# Substitutions in a nanobody against a bacterial DUF3467 domain-containing protein

Target sequence: MAKNDKMKVDEKEQSAQQQVQSGPPPQQRQVRFVEEGVKTQYSGVFNIGFGAEEVVFIFGNPSLNPNVVRIESKVAVSLKTAKRIAVTLTNMLRRHEAIHGEIDISAPKTVNDDKERIQ

Starting nanobody, numbered sequentially along the chain like the target: QVQLQESGGGLVQAGGSLRLSCTTSGRTSSIYALSWFRQAPGEEREFVGAILRSSGTTYYADSVKGRFTISRDNAKNTFYLQMNSLKTEDTAVYYCAAGRFFFLNGPDFSDYWGQGTQVTVSS

Predicted structure:
């Protein structure tokens, strides 16, 4: 139940992205997002691959083996699209933090946690 | 198709040095990153370091920074892992890998892998 509610919030945040682009300039078409058979999935782990012309986003979740992540989606985008994603997300997070305080992403310290971790 | 072949492994005493080579052949024009990994028996494969093919930028795991250096010779289609100040915990099979993408924070999804070369560091 709670994970499904978090997924719905993520969809609303993506819809807000259209509002960041000020009103359409002359000759710019309105963009409509349509979903057919697409379901929101929670991903607790990501990785980003850089190539010569593309960036690949990889999303997944931990498995029962804590050293194994199961990959659930891979999305490749152009370098330009990757840059636009980064700028938009950064601006949205800044606004969120201005209202709700800084989001803590530091790793917790644990006993015997000398191993390198991969996010 | 890209083929990778490691060489230069062997037995070396702790504190010593060893240089591994990885020769690449085939259709390498799509390769963005060349990497070294290692695997000790019973352990998972571990990232050692990488070099980005066009820029020459290098990355290293924390466990080897300052001791290992990656370099390349594009005329020979070869890249190298120079290992200095070797420790017994560096004992492993070393693999070279090549990929169209470089993933900074995690398991490398490299498209091509070599067969591996054994490095054994004795005390």
């Amino acid at each position: 139940m709670a994970k499904n509610d978090k997924m719905k919030v993520d969809e609303k945040e993506q819809s807000a992205q259209q509002q960041v682009q000020s009103g359409p300039p002359p000759q710019q078409r309105q963009v409509r997002f349509v979903e057919e058979g697409v379901k929101t999935q929670y991903s607790g782990v990501f990785n980003i691959g850089f190539g010569a012309e593309e960036v690949v986003f990889i999303f997944g979740n931990p498995s029962l083996n804590p050293n194994v992540v199961r990959i659930e989606s891979k999305v490749a985008v152009s370098l330009k699209t990757a840059k636009r994603i980064a700028v938009t997300l950064t601006n949205m997070l800044r606004r969120h933090e201005a209202i709700h305080g800084e989001i803590d992403i530091s790793a917790p310290k644990t006993v015997n946690d000398d191993k390198e971790r991969i996010q | 198709q890209v083929q990778l072949q490691e060489s230069g492994g062997g037995l070396v005493q702790a504190g010593g040095s060893l240089r591994l080579s990885c020769t690449t052949s085939g259709r390498t024009s799509s390769i963005y990153a060349l990497s070294w990994f290692r695997q000790a028996p019973g352990e998972e494969r571990e990232f050692v370091g990488a070099i980005l093919r066009s820029s020459g930028t290098t990355y290293y795991a924390d466990s080897v920074k300052g001791r290992f250096t990656i370099s390349r010779d594009n005329a020979k289609n070869t890249f190298y892992l120079q290992m200095n100040s070797l420790k017994t915990e560096d004992t492993a099979v070393y693999y070279c890998a090549a990929g169209r993408f470089f993933f900074l924070n995690g398991p490398d999804f490299s498209d091509y892998w070599g067969q591996g070369t054994q490095v054994t560091v004795s005390s």

All structures and changes in binding described here are a model's predictions, and none is measured.

## Round 1: Phe101Asn and Phe102Leu

Q: Could Phe101Asn and Phe102Leu, in the third binding loop (CDR3), cost the binder some of its grip on the target?

A: Yes, the predicted grip loosens. In the starting design, Phe101 lies against target Gly49, Phe50, Gly51, Glu54 and Val56, while Phe102 forms a backbone-to-backbone hydrogen bond with target Phe50. The variant cannot be placed reliably. Glycines leave an open surface that a flat ring covers well, so losing the ring at 101 may matter, although the two substitutions are not separated. The starting design remains the parent sequence, on which the next round builds.

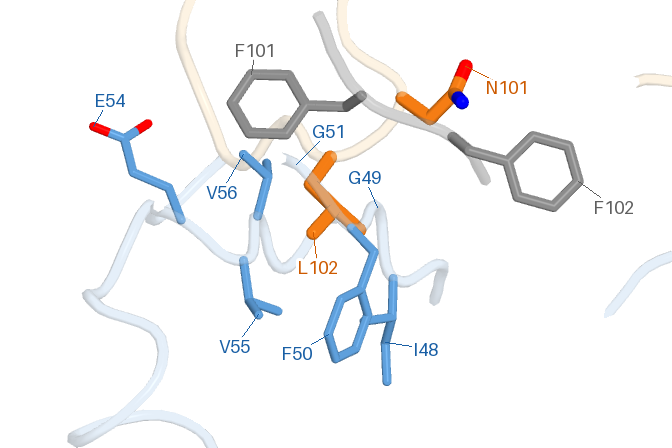
Phe101Asn and Phe102Leu overlaid on the parent's pose, with old side chains gray, new ones orange, and target residues including Gly49, Phe50 and Glu54 blue. Dashes in these pictures mark polar contacts in a single prediction; the text counts only contacts that most of the models share.

## Round 2: Phe109Trp and Ser110Ala

Q: What happens to binding if we go with Phe109Trp and Ser110Ala, later in CDR3?

A: Very little; predicted binding is roughly unchanged. Tryptophan meets target Ile58 and Ile71 just as phenylalanine does, and neither serine nor alanine at 110 keeps in touch with the target. The larger ring finds no new partner, and neither substitution is kept.

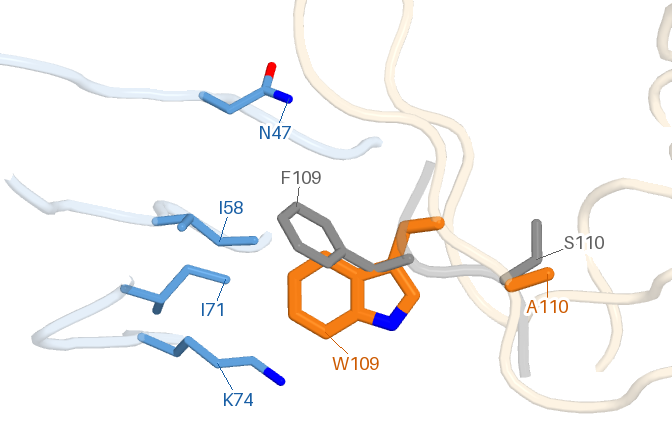
Phe109Trp and Ser110Ala with target Asn47, Ile58, Ile71 and Lys74.

## Round 3: Phe109Met

Q: Does Phe109Met bring about stronger binding than that of the parent sequence?

A: Yes, stronger binding is predicted. Methionine stays against target Ile58 but gives up Ile71, so the contacts alone do not explain the gain. Perhaps a flexible hydrophobic chain settles beside the branched Ile58 more easily than a rigid ring does. Met109 joins the parent sequence.

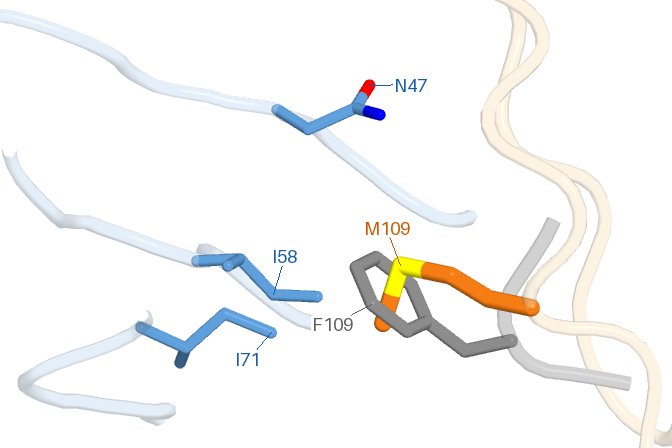
Phe109Met with target Asn47, Ile58 and Ile71.

## Round 4: Phe101Tyr and Phe103Trp

Q: Will Phe101Tyr and Phe103Trp, both in CDR3, let the binder engage the target more strongly?

A: Yes, more strongly in the model. Tyr101 keeps the old ring's contacts and adds a hydrogen bond to target Glu54. Trp103 covers target Asn47, Ile48, Gly49 and Ile58, as phenylalanine does, and here also reaches Val56. Next door, binder Leu104 now rests on target Ile48, and their backbones share a hydrogen bond.

The new rings may seat the loop more closely along the target's strand, though we cannot divide the credit between them. Both are carried forward.

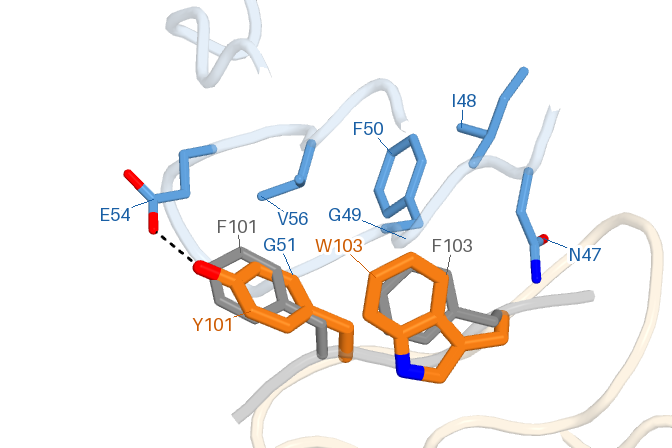
Phe101Tyr and Phe103Trp with target Asn47 through Gly51, Glu54 and Val56.

## Round 5: Trp103Gln and Pro107Thr

Q: Is the CDR3 pair Trp103Gln and Pro107Thr a gain, a loss, or neutral for binding?

A: A large predicted loss. In the parent sequence, Trp103 spreads from target Asn47, Ile48 and Gly49 across to Val56 and Ile58, whereas Pro107 only grazes Asn47. No dependable bound arrangement emerges for the variant. Putting polar glutamine over this largely hydrophobic patch is the likelier cause, but removing proline could also loosen the loop. Both substitutions are dropped.

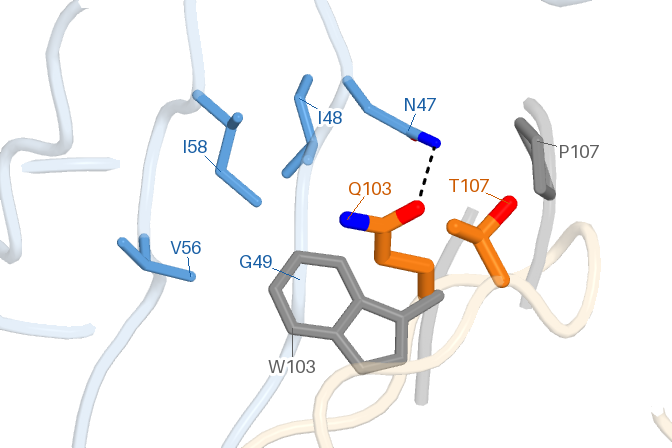
Trp103Gln and Pro107Thr with target Asn47, Ile48, Gly49, Val56 and Ile58.

## Round 6: Tyr32Pro and Pro107Met

Q: Up, down, or flat: where does binding go after Tyr32Pro in CDR1 and Pro107Met in CDR3?

A: Down, by prediction. Tyr32 leans on target Phe50, Gly51 and Ala52, where a strand runs into a loop. Proline there holds no lasting contact, and neither does Met107. The binder shifts, bringing its Leu52 against target Gly51 and its Phe102 against target Phe50, but this apparently fails to compensate. The parent sequence stands.

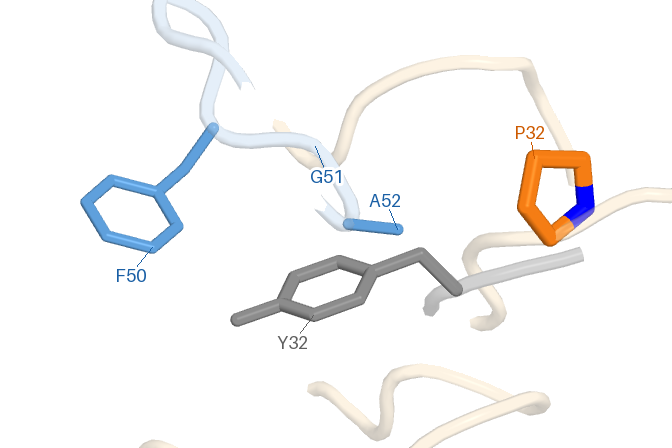
Tyr32Pro with target Phe50, Gly51 and Ala52.

## Round 7: Tyr101Thr and Trp103Ile

Q: Could Tyr101Thr and Trp103Ile cost the binder some of its hold?

A: Yes, the modelled hold weakens. Thr101 loses target Val56 and the hydrogen bond to Glu54, while Ile103 reaches neither Val56 nor Ile58. The binder moves, its Arg100 meeting target Glu54 and its Pro107 meeting Asn47 and Ile71. Meanwhile, binder Leu104 parts from target Ile48, and binder Asn105 loses its backbone hydrogen bond to Asn47. Short, branched side chains seem unable to span the surface that the rings cover, and neither is kept.

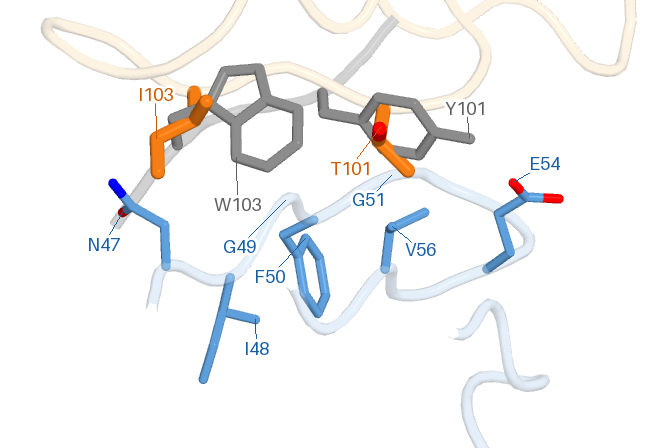
Tyr101Thr and Trp103Ile with target Asn47 through Gly51, Glu54 and Val56.

## Round 8: Tyr101Ser and Phe102Met

Q: What becomes of binding with Tyr101Ser and Phe102Met?

A: It is predicted to get much weaker, and the variant has no trustworthy position on the target. In the parent sequence, Phe102 bonds to target Phe50 through backbone atoms, which methionine also has. Serine, however, has nothing like the ring that Tyr101 lays over target Gly49 through Gly51. That points toward position 101, without clearing 102. We keep the parent sequence.

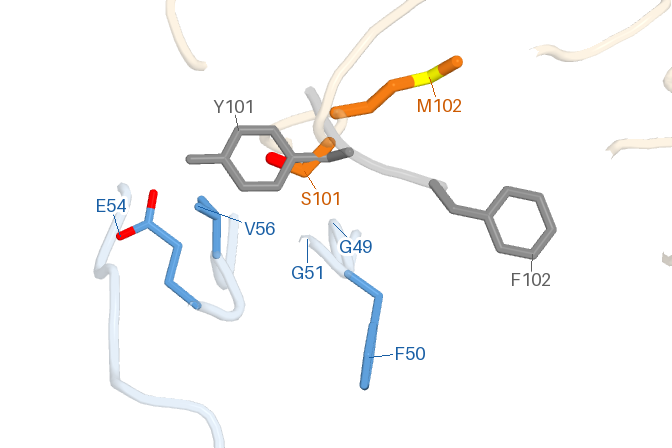
Tyr101Ser and Phe102Met overlaid on the parent's pose, with target Gly49, Phe50, Gly51, Glu54 and Val56.

## Round 9: Leu104Val

Q: Does Leu104Val, in CDR3, give stronger binding than the parent sequence has?

A: No, computed binding about matches it. Valine preserves the backbone hydrogen bond with target Ile48 and still nestles against that residue. A backbone bond needs no particular side chain, which may be why one modest hydrophobic residue can stand in for another. Leu104 stays.

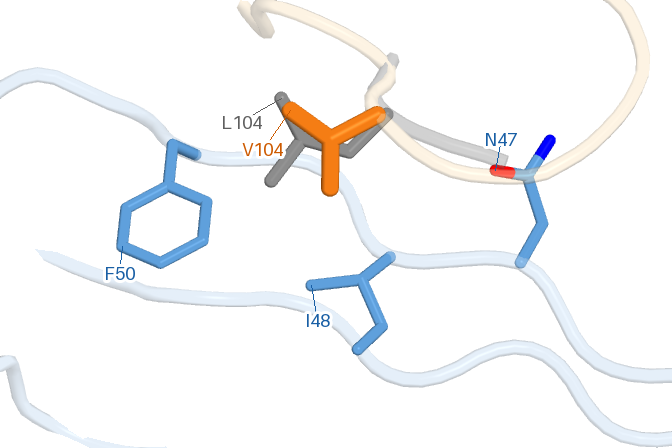
Leu104Val with target Asn47, Ile48 and Phe50.

## Round 10: Met109Trp and Ser110Ala

Q: Will Met109Trp and Ser110Ala make the binder engage more strongly?

A: No, less strongly, according to the prediction. Trp109 touches target Ile71 as well as Ile58, and position 110 again has no stable partner. The binder shifts, and its Leu104 no longer packs against target Ile48. A bulky ring may gain local contact at the expense of the loop's overall fit. This agrees with the earlier rounds, where the tryptophan variant only ties with phenylalanine and methionine beats it. The pair is discarded.

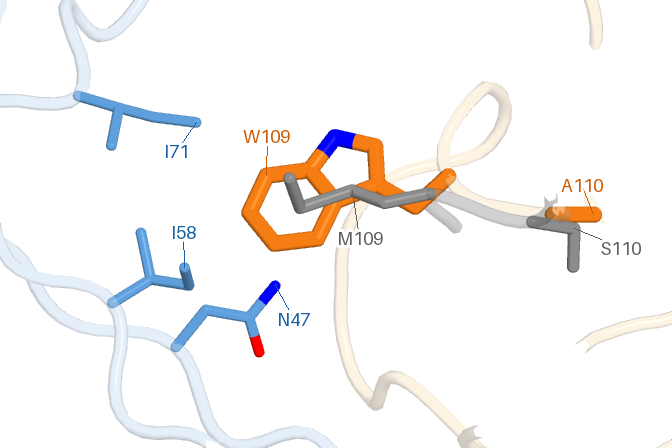
Met109Trp and Ser110Ala with target Asn47, Ile58 and Ile71.

## Round 11: Tyr101Asp

Q: How would you label Tyr101Asp for binding: gain, loss, or neutral?

A: A loss, and a large one in the model, which finds no convincing placement for the variant. This substitution comes alone, so the effect belongs to position 101. Aspartate removes the ring covering target Gly49 through Gly51 and would put a negative charge near Glu54, tyrosine's hydrogen-bond partner. Lost surface and charge repulsion are both plausible causes. Tyr101 stays.

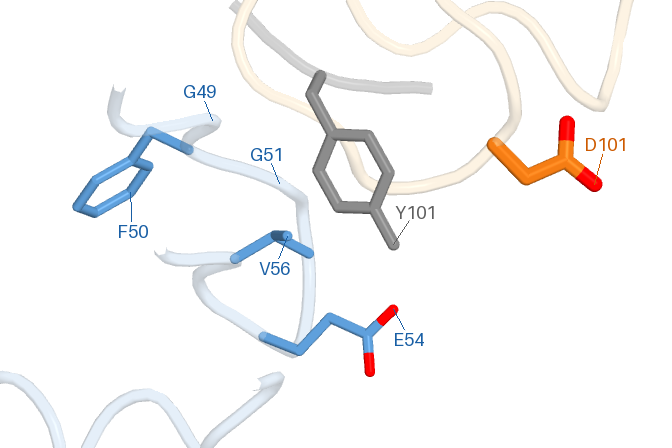
Tyr101Asp overlaid on the parent's pose, with target Gly49, Phe50, Gly51, Glu54 and Val56.

## Round 12: Leu104Lys and Asn105Ser

Q: Is binding up, down, or flat after Leu104Lys and Asn105Ser in CDR3?

A: Predicted binding is down. Lys104 merely brushes target Ile48, without leucine's backbone hydrogen bond. Asn105 touches and hydrogen-bonds to target Phe46 and Asn47, whereas serine only lies against Phe46. The binder shifts, and its Gly106 picks up a backbone hydrogen bond to Asn47. The loop seems less well paired with the target's strand, through either substitution or both, and neither is adopted.

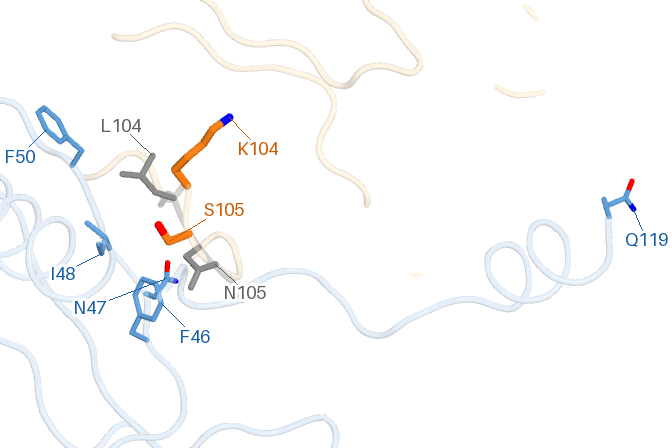
Leu104Lys and Asn105Ser with target Phe46, Asn47, Ile48 and Phe50.

## Round 13: Tyr32Phe and Gly106Tyr

Q: Could Tyr32Phe in CDR1 and Gly106Tyr in CDR3 cost the binder some grip?

A: No, the predicted grip tightens. Phe32 keeps target Phe50, Gly51 and Ala52, so those contacts need no hydroxyl. Where Gly106 hardly reaches target Asn47, Tyr106 rests on Val45 and Asn47 and makes a backbone hydrogen bond to the latter. Binder Leu52, in CDR2, gains target Phe50, while binder Met109 leaves Ile58.

The extra coverage of the strand by Tyr106 is an appealing explanation, but neither substitution is tested alone. Both enter the parent sequence.

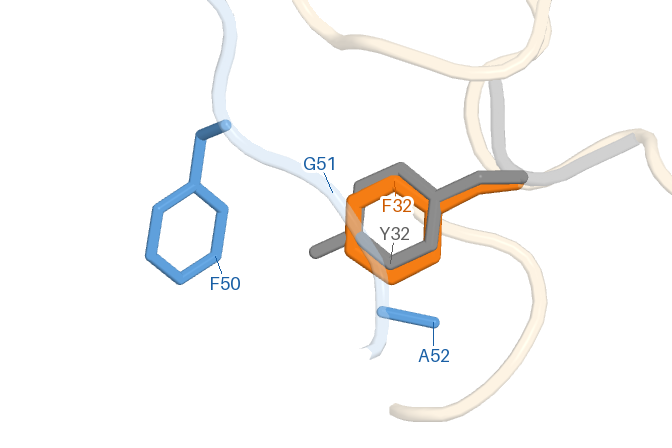
Tyr32Phe with target Phe50, Gly51 and Ala52.

## Round 14: Leu104Val

Q: What happens to binding if we try Leu104Val on this new parent sequence?

A: Nothing much, as computed. Valine again keeps leucine's contact and backbone hydrogen bond with target Ile48. Seeing this in two backgrounds strengthens the inference that leucine's extra carbon contributes little. The parent sequence retains Leu104.

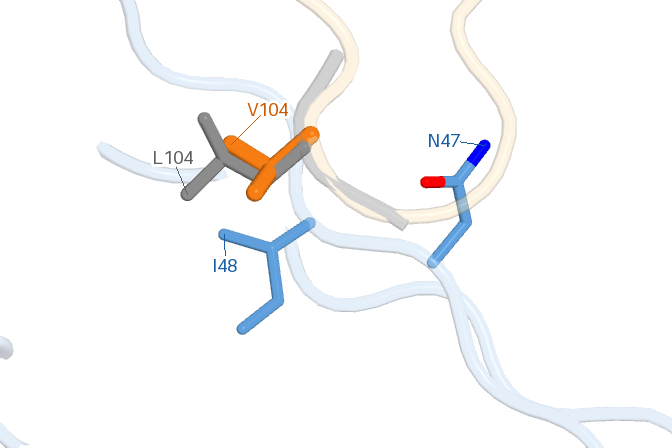
Leu104Val with target Asn47 and Ile48.

## Round 15: Phe102Val and Met109Thr

Q: Do Phe102Val and Met109Thr produce stronger binding than that of the parent sequence?

A: No, predicted binding weakens sharply. Val102 keeps the backbone hydrogen bond with target Phe50. Met109, which now lies against target Asn47, gives way to a threonine with no persistent contact, and binder Phe32 loses target Phe50. These modest changes do not fully explain so large a drop. Both new side chains branch close to the backbone and might alter the loop's shape. Neither goes forward.

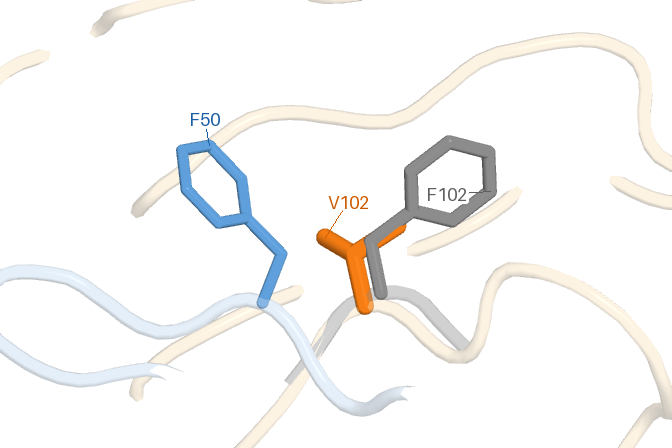
Phe102Val with target Phe50.

## Round 16: Tyr101Phe and Trp103Phe

Q: Will Tyr101Phe and Trp103Phe let the binder hold the target more strongly?

A: No, far less strongly in the prediction. The phenylalanines cover much the same target residues, with Phe103 adding Val56, but the hydrogen bond from 101 to target Glu54 disappears. Binder Leu104 loses its packing and backbone bond with target Ile48, and binder Leu52 leaves target Phe50. This mirrors round 4 and suggests that the particular rings matter, partly through how they position their neighbours. The parent sequence is unchanged.

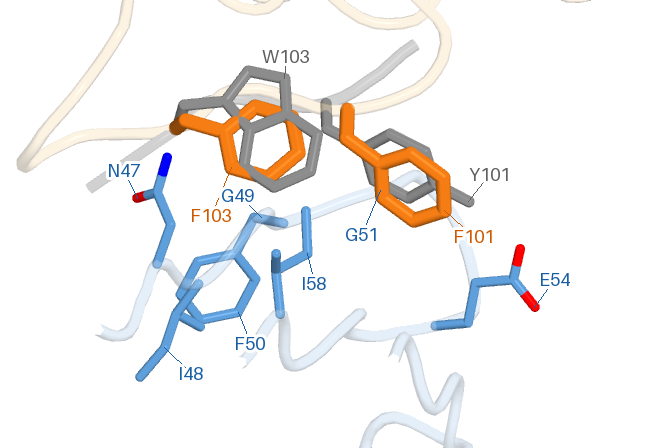
Tyr101Phe and Trp103Phe with target Asn47 through Gly51, Glu54 and Ile58.

## Round 17: Phe32Tyr and Trp103Phe

Q: Gain, loss, or neutral: which describes binding with Phe32Tyr and Trp103Phe?

A: A large computed loss. Tyr32 retains target Phe50, Gly51 and Ala52, Phe103 adds target Val56, and binder Met109 regains Ile58. Yet binder Leu52 again leaves target Phe50, and Leu104 again loses its packing and backbone bond with target Ile48, even with Tyr101 present. Trp103Phe is shared with the previous round, making it the leading suspect, though it is never tried alone. Neither substitution is kept.

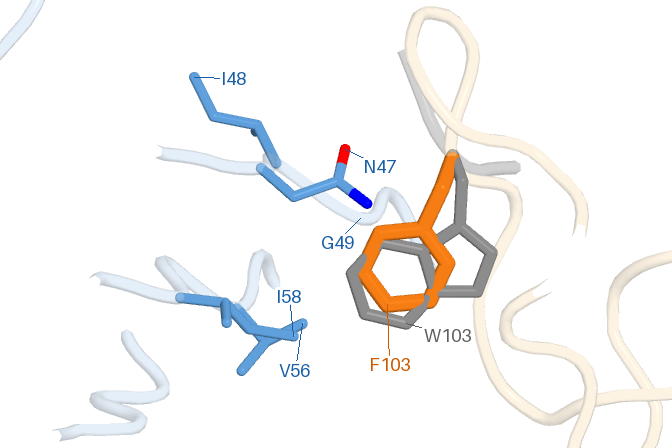
Trp103Phe with target Asn47, Ile48, Gly49, Val56 and Ile58.

## The resulting design

The best design comes from round 13 and carries Tyr32Phe, Phe101Tyr, Phe103Trp, Gly106Tyr and Phe109Met. Its interface is modelled with confidence, and it is predicted to bind far better than the starting nanobody.

Final sequence: QVQLQESGGGLVQAGGSLRLSCTTSGRTSSIFALSWFRQAPGEEREFVGAILRSSGTTYYADSVKGRFTISRDNAKNTFYLQMNSLKTEDTAVYYCAAGRYFWLNYPDMSDYWGQGTQVTVSS

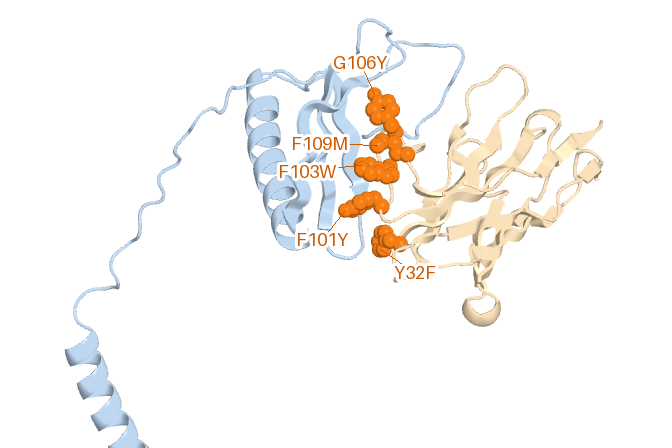
The whole final complex, with the target pale blue, the binder pale orange, and side chains that differ from the start as orange spheres.

## What this target wants from a binder

The predictions favor a CDR3 that lies along the target strand from Val45 to Phe50, with backbone hydrogen bonds at binder positions 102, 104, 105 and 106. They favor tyrosine at 101, covering the target's glycines and bonding to Glu54, together with tryptophan at 103, which reaches target Ile58 and appears to support the backbone pairing.

Around that core, leucine and valine serve about equally at 104, and flexible methionine is preferred to a ring at 109. Phe32 and Tyr106 are favored as a pair, one at each end of the strand. Phe102 and Asn105 are worth keeping, although neither is changed alone.

The predictions argue against small or acidic residues at 101 and smaller side chains at 103. Variants with proline at 32, lysine at 104 or threonine at 109 also fare poorly, each alongside another substitution. Above all, they discourage trading backbone pairing with the target's strand for extra side-chain contacts.